# A minibinder against a molybdopterin synthase sulfur carrier subunit

The binder covers a largely nonpolar patch of β-sheet on its target, together with neighboring loops, the start of a helix and the C-terminal tail. The target is the molybdopterin synthase sulfur carrier subunit from Actinomycetes, and the binder has 88 residues.

Target sequence: MQLTVRYFAGARAAAGRTEETAPAGRSLDELTTELAERHGERLAAVLRVASFLVDGVACHDRQVPLPAGATIDVLPPFAGG

Starting binder sequence: SNFLKNAPNNPGFRILRHVAADVDPELGKQFFAARKSEEKLKEVLKKAIRKAPKEAVELYIALAEDLQASKEMRDFGKLFAKALKEVL

Predicted structure:
Amino acid sequence: MQLTVRYFAGARAAAGRTEETAPAGRSLDELTTELAERHGERLAAVLRVASFLVDGVACHDRQVPLPAGATIDVLPPFAGG
Amino acid sequence: SNFLKNAPNNPGFRILRHVAADVDPELGKQFFAARKSEEKLKEVLKKAIRKAPKEAVELYIALAEDLQASKEMRDFGKLFAKALKEVL
């Protein structure tokens, strides 16, 4: 099943859309690399400092494969930066 | 209010809990603890807004708009928008 990526606040502005799909079997590192290639430098900068919720749960391990069909919420830093 | 019935599973609730925790982990805990009361949830969000860096305000406004644009998250978007209006 494909991943669903949702963008919020500055991440939405940088991506130019509210959501999109991505291929299954990605880790966060692989996903963010592909999204940066897809949308360019503005989103790449956001993704380097973003927090990610995987099905509503904060995910800090960028190398573990994401669950099949997961929804990934991309949140820019709200407290720092 | 009926929208709080399944609040911990709502993505709007989870995003706002993350926002509060990002400012101060204790506020994240307080947000979850307040899950049954709209007024208490709002007060926790106001504390987070007041404690956050001033640069975060534009991000909070955009987030509130994004949450309100989603049918699923709209009630939590409205809650956050109210908290912002009362602080700002």
């Amino acid at each position: 099943m494909q991943l669903t990526v949702r963008y919020f606040a500055g991440a939405r502005a940088a991506a130019g859309r509210t959501e999109e799909t991505a291929p299954a079997g990605r880790s966060l590192d692989e996903l963010t690399t592909e999204l940066a290639e897809r949308h360019g430098e503005r989103l790449a900068a956001v993704l380097r400092v973003a927090s990610f919720l995987v099905d509503g749960v904060a995910c800090h391990d960028r190398q573990v494969p994401l669950p099949a069909g997961a929804t990934i919420d991309v949140l820019p830093p709200f407290a720092g930066g | 209010s009926n929208f709080l019935k399944n609040a911990p599973n709502n993505p709007g609730f989870r995003i706002l809990r993350h926002v509060a925790a990002d400012v101060d982990p204790e506020l994240g805990k307080q947000f979850f603890a307040a899950r049954k009361s709209e007024e208490k949830l709002k007060e926790v969000l106001k504390k987070a807004i007041r404690k956050a860096p001033k640069e975060a305000v534009e991000l909070y406004i955009a987030l509130a708009e994004d949450l309100q644009a989603s049918k699923e998250m709209r009630d939590f978007g409205k809650l956050f928008a109210k908290a912002l209006k009362e602080v700002l």

All structures are predicted, and every binding outcome is computed from them rather than measured.

Initially, binder helix 2 lies against target Phe8, Ser51, Leu53 and Leu75, and its Arg14 hydrogen-bonds to the backbone of target Asp55. Helix 5 runs past target Ala9 and Arg12, and both helices meet Phe78 in the target's tail. Each mutant alters the best design so far and is compared with it.

## The sheet and the adjoining helix

Note on I15F: predicted binding falls sharply. Binder Ile15, on helix 2, rests against target Phe8 and Leu75, whereas the mutant cannot be placed on the target with confidence. Phenylalanine is also hydrophobic, so its larger, rigid ring is the likely problem. Ile15 is kept.

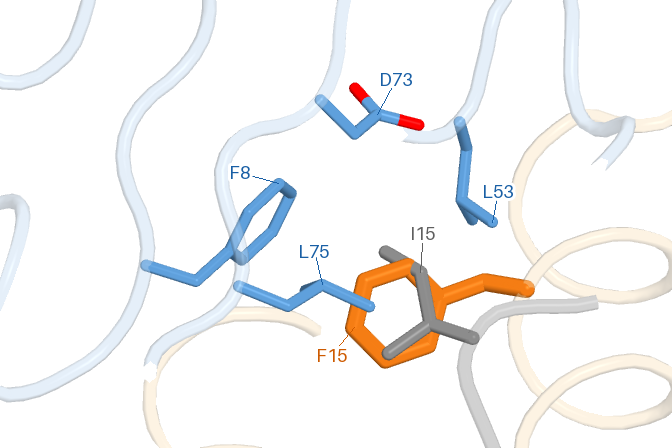
I15F near target Phe8, Leu53, Asp73 and Leu75, with the old side chain gray, the new one orange and target residues blue. Each close-up shows one of several predicted models, with close polar atoms joined by dashes; the description keeps to bonds found in a majority of the models.

The D66Q variant should bind less tightly than the best design so far. On binder helix 5, Asp66 forms a salt bridge with target Arg12 and hydrogen-bonds to the Ala9 backbone. Glutamine keeps that hydrogen bond, adds one to the target's Tyr7 backbone and touches Phe8, but it cannot form the salt bridge. The charge pair appears to outweigh these additions, and Asp66 stays.

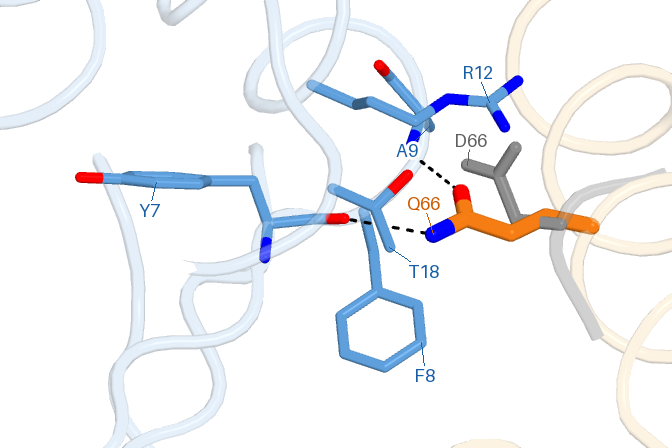
D66Q with target Tyr7, Phe8, Ala9, Arg12 and Thr18.

H18F in the binder: likely a better binder than the starting design. His18, on helix 2, hydrogen-bonds to target Ser51 and lies against Leu53 and Leu75. Phenylalanine gives up the hydrogen bond but covers all of these residues and reaches target Ala58. Elsewhere, binder Asp66 gains contact with Phe8, while binder Asp22 loses its hydrogen bond to the Phe78 backbone. A nonpolar ring probably suits this leucine-rich surface better, and H18F is carried forward.

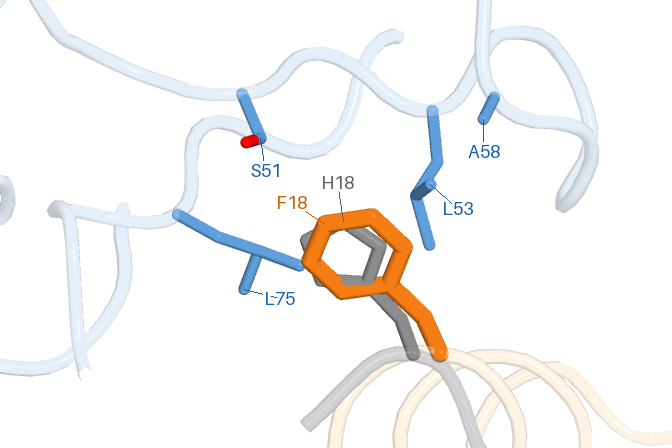
H18F with target Ser51, Leu53, Ala58 and Leu75.

## From Ala9 to the target's tail

The next mutation modeled is A62F, and it appears to impair binding severely. Binder Ala62, on helix 5, touches target Ala9. Phenylalanine reaches no additional partner, although binder Leu67 gains contact with target Phe8. The contacts do not explain the drop; the ring may simply be too bulky for so close an approach. Ala62 is retained.

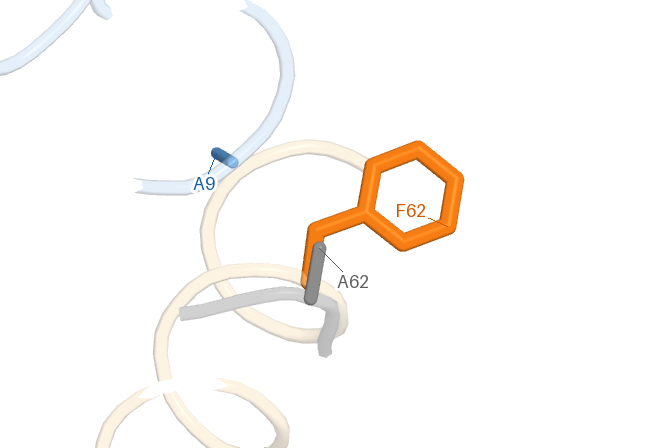
A62F with target Ala9.

Here Y60K greatly lowers predicted binding. Binder Tyr60, also on helix 5, lies against target Phe78, and with lysine no reliable complex emerges. A charged amine is presumably a poor neighbor for that nonpolar ring, and the mutation is dropped.

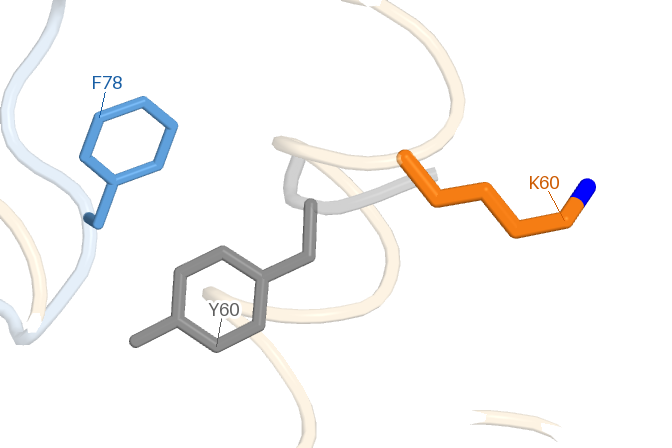
Y60K beside target Phe78, with the mutant laid onto the earlier design's pose.

The P53L variant looks, in the prediction, like a much worse binder. Pro53 sits in a binder loop and touches target Ala79; the leucine mutant has no dependable binding mode. Proline restricts the backbone, so it may hold this loop in a shape that fits the target's tail. It remains in place.

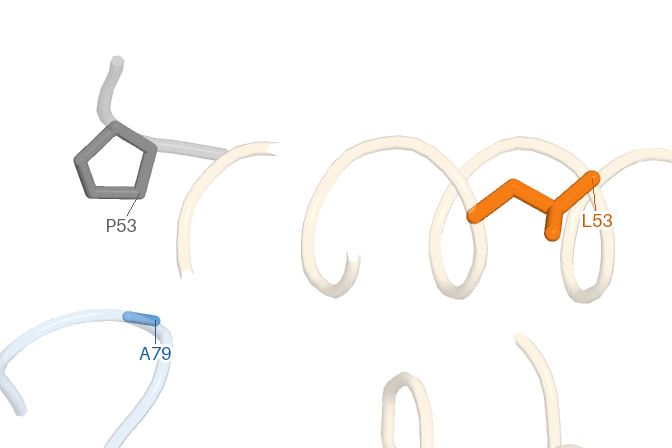
P53L beside target Ala79, with the mutant laid onto the earlier design's pose.

Note on A56I: computed binding goes down. At this position on binder helix 5, both alanine and isoleucine contact target Phe78. The mutant even gains a hydrogen bond from binder Asp22 to the target's Ala79 backbone, and contact between binder Leu59 and target Pro76. These gains leave the decline unexplained, although a branched side chain might crowd the tail. The mutation is not kept.

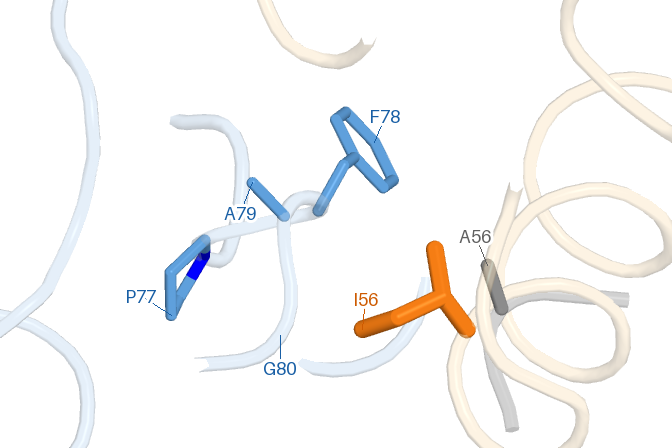
A56I with target Pro77, Phe78, Ala79 and Gly80.

## The Leu53 patch and the rim at Gly10

The F18Y variant should bind far less tightly than the best design so far. Like binder Phe18, tyrosine covers target Ser51, Leu53, Ala58 and Leu75, and it also hydrogen-bonds to Ser51. Its hydroxyl may cost more to accommodate and strip of water than that bond repays. Histidine made such a bond too, and both fare worse than phenylalanine, which stays.

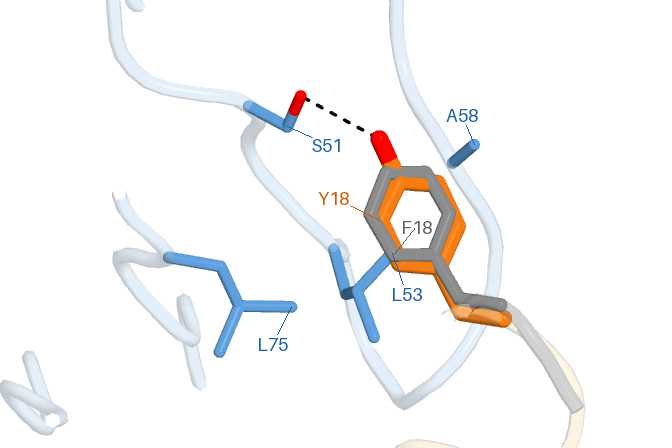
F18Y with target Ser51, Leu53, Ala58 and Leu75.

F18M+L59R+A62S+L67Y in the binder: likely a far poorer binder. Beforehand, binder Phe18 covers the target's Leu53 patch, Leu59 meets Phe78, Ala62 meets Ala9 and Leu67 only grazes Phe8. Afterward, the binder's position is uncertain. Losing the ring at 18 or adding polar groups along helix 5 could be responsible, but no single mutation can be blamed, and none is kept.

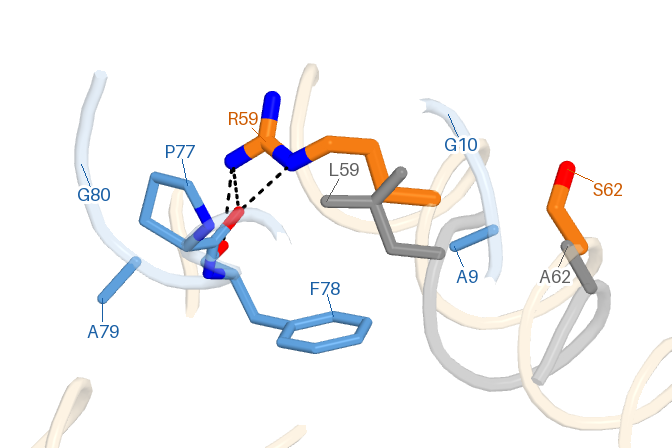
The L59R and A62S mutations with target Ala9, Gly10, Pro77, Phe78, Ala79 and Gly80.

What is modeled in this case is L59E, and it appears to enhance binding greatly. Binder Leu59, on helix 5, contacts target Phe78. Glutamate preserves that contact, adds Pro76 and hydrogen-bonds to the backbone of target Gly10. Meanwhile, binder Leu67 gains contact with Phe8 and Asp66 loses it. Gly10 lies at the start of a target helix, where free backbone NH groups commonly welcome a carboxylate, which plausibly explains the gain. L59E joins H18F in the best design so far.

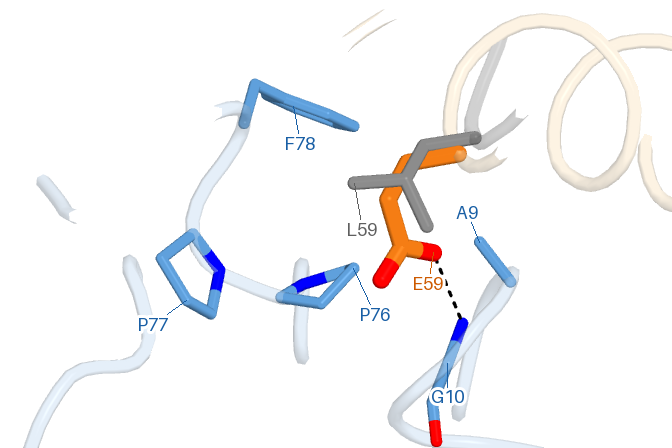
L59E with target Ala9, Gly10, Pro76, Pro77 and Phe78.

Here E59D keeps predicted binding about steady. Aspartate retains the glutamate's hydrogen bond to target Gly10 and its contacts with Pro76 and Phe78, and also touches Ala9. The carboxylate thus seems to matter more than the exact length of the side chain. With no clear gain, Glu59 is kept.

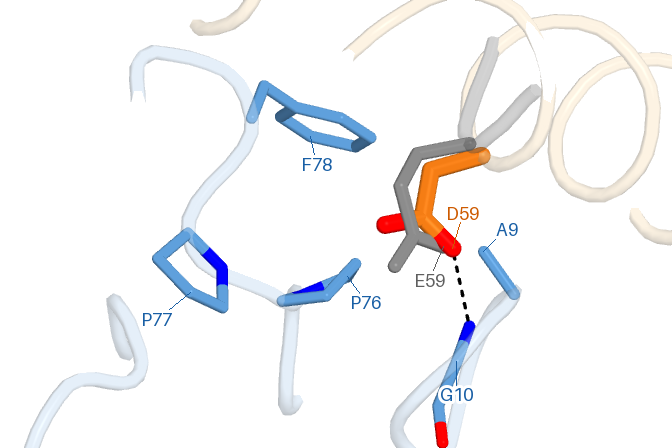
E59D with target Ala9, Gly10, Pro76, Pro77 and Phe78.

The F18S variant looks like a worse binder in the model. Serine touches only target Leu53, giving up the contacts that binder Phe18 makes with Ser51, Ala58 and Leu75. It is probably too small and polar to cover this patch, so Phe18 stays.

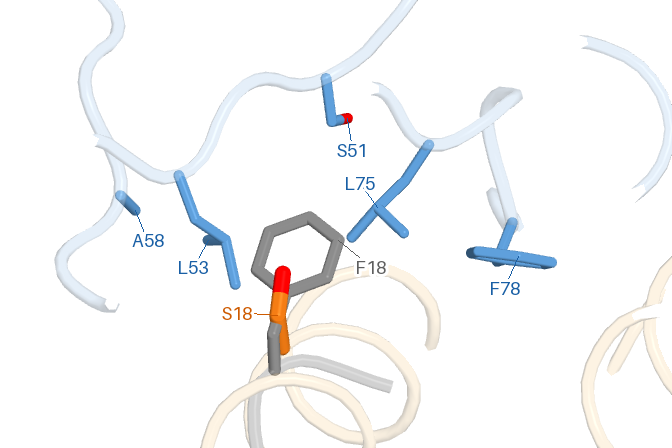
F18S with target Ser51, Leu53, Ala58, Leu75 and Phe78.

## Around Phe8 and Phe78

Note on V19I+A56Q+D66L+M73E: predicted binding drops steeply. Binder Val19 and Ala56 originally touch target Phe78, Asp66 engages Ala9 and Arg12, and Met73 on helix 6 rests on Phe8. The mutant yields no trustworthy complex. It removes the salt bridge, enlarges residue 56 and puts a charge where methionine met an aromatic ring. Any of these could contribute, and the whole set is discarded.

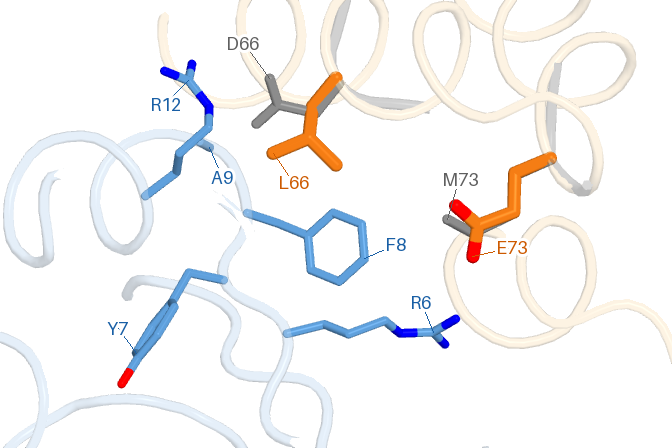
The D66L and M73E mutations near target Arg6, Tyr7, Phe8, Ala9 and Arg12, with the mutant laid onto the earlier design's pose.

The E72A variant should bind about as well as the best design so far. Glu72, on binder helix 6, only brushes target Arg6, and alanine makes no lasting contact. Despite the opposite charges, this peripheral pairing evidently contributes little. The mutation is not adopted.

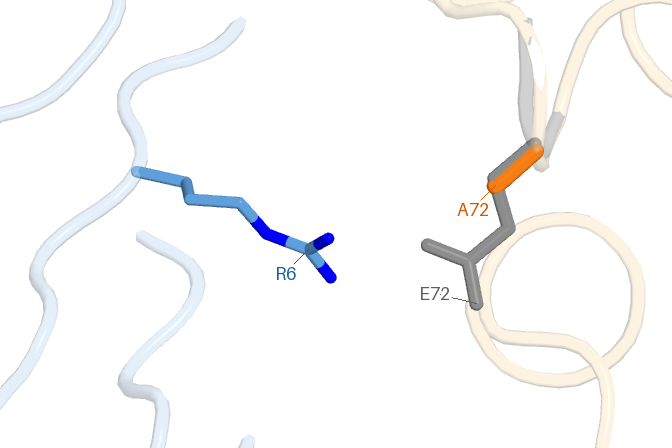
E72A with target Arg6.

I15F in the binder, now alongside H18F and L59E: likely a far poorer binder. Once more, replacing the isoleucine that rests on target Phe8 and Leu75 leaves the complex poorly defined. The same result in both backgrounds suggests a local limit on size or shape, and Ile15 stays.

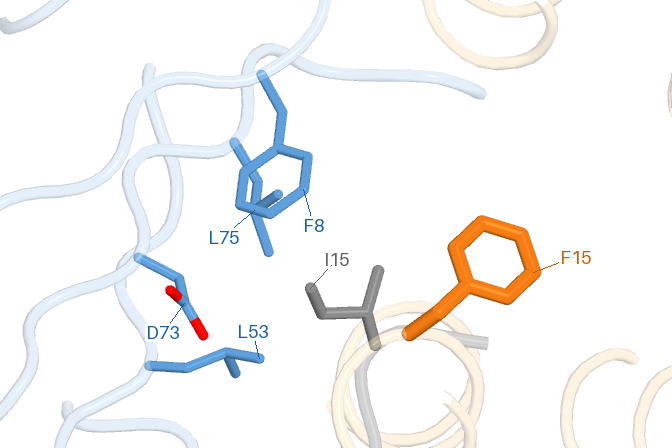
I15F with target Phe8, Leu53, Asp73 and Leu75.

Modeled in this case is V19M+A56G+Y60M+D75E, and it appears to enhance binding. Methionines at binder positions 19 and 60 maintain the contacts that valine and tyrosine made with target Phe78, while Gly56 has only a slight contact where alanine had a firm one. Binder position 75, on helix 6, has no persistent target contact as either acid. Binder Val23 now reaches Phe78, and Asp22 hydrogen-bonds to its backbone again. Flexible methionines and a smaller residue 56 may let the ring settle more snugly, but the individual effects cannot be separated. All four mutations are kept.

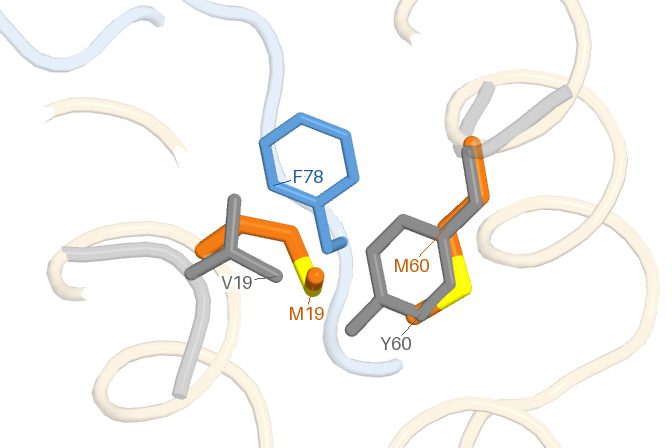
The V19M and Y60M mutations with target Phe78.

## The complete interface

The best design overall carries H18F+V19M+A56G+L59E+Y60M+D75E. Its interface is modeled with confidence, and it is predicted to bind far better than the starting design.

Final binder sequence: SNFLKNAPNNPGFRILRFMAADVDPELGKQFFAARKSEEKLKEVLKKAIRKAPKEGVEEMIALAEDLQASKEMREFGKLFAKALKEVL

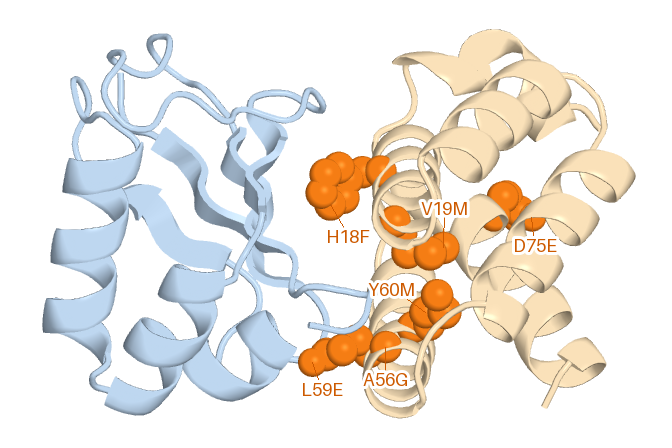
The whole final complex, with the target pale blue, the binder pale orange and side chains that differ from the start as orange spheres.

The predictions favor closely fitted nonpolar side chains at the center of this interface. Binder Ile15 rests on target Phe8 and Leu75, with Leu63, Leu67 and Met73 also gathered around Phe8. Binder position 18 is best served by phenylalanine, spanning target Ser51, Leu53, Ala58 and Leu75. Target Phe78 is held by binder Met19, Val23, Met60 and Leu63, although most of these were never tested individually.

Around that center, the predictions favor acids at binder position 59, where glutamate or aspartate meets the target's Gly10 backbone, and at 66, opposite target Arg12. They also favor proline at binder position 53 and small residues at 56 and 62. Binder Arg14 and Asp22 add hydrogen bonds to the target backbone, but were not varied.

The changes to avoid in the binder are bulky rings at 15 or 62, polar side chains at 18, leucine at 53, isoleucine at 56, lysine at 60 and loss of the charge at 66. An extra hydrogen bond alone does not ensure better predicted binding.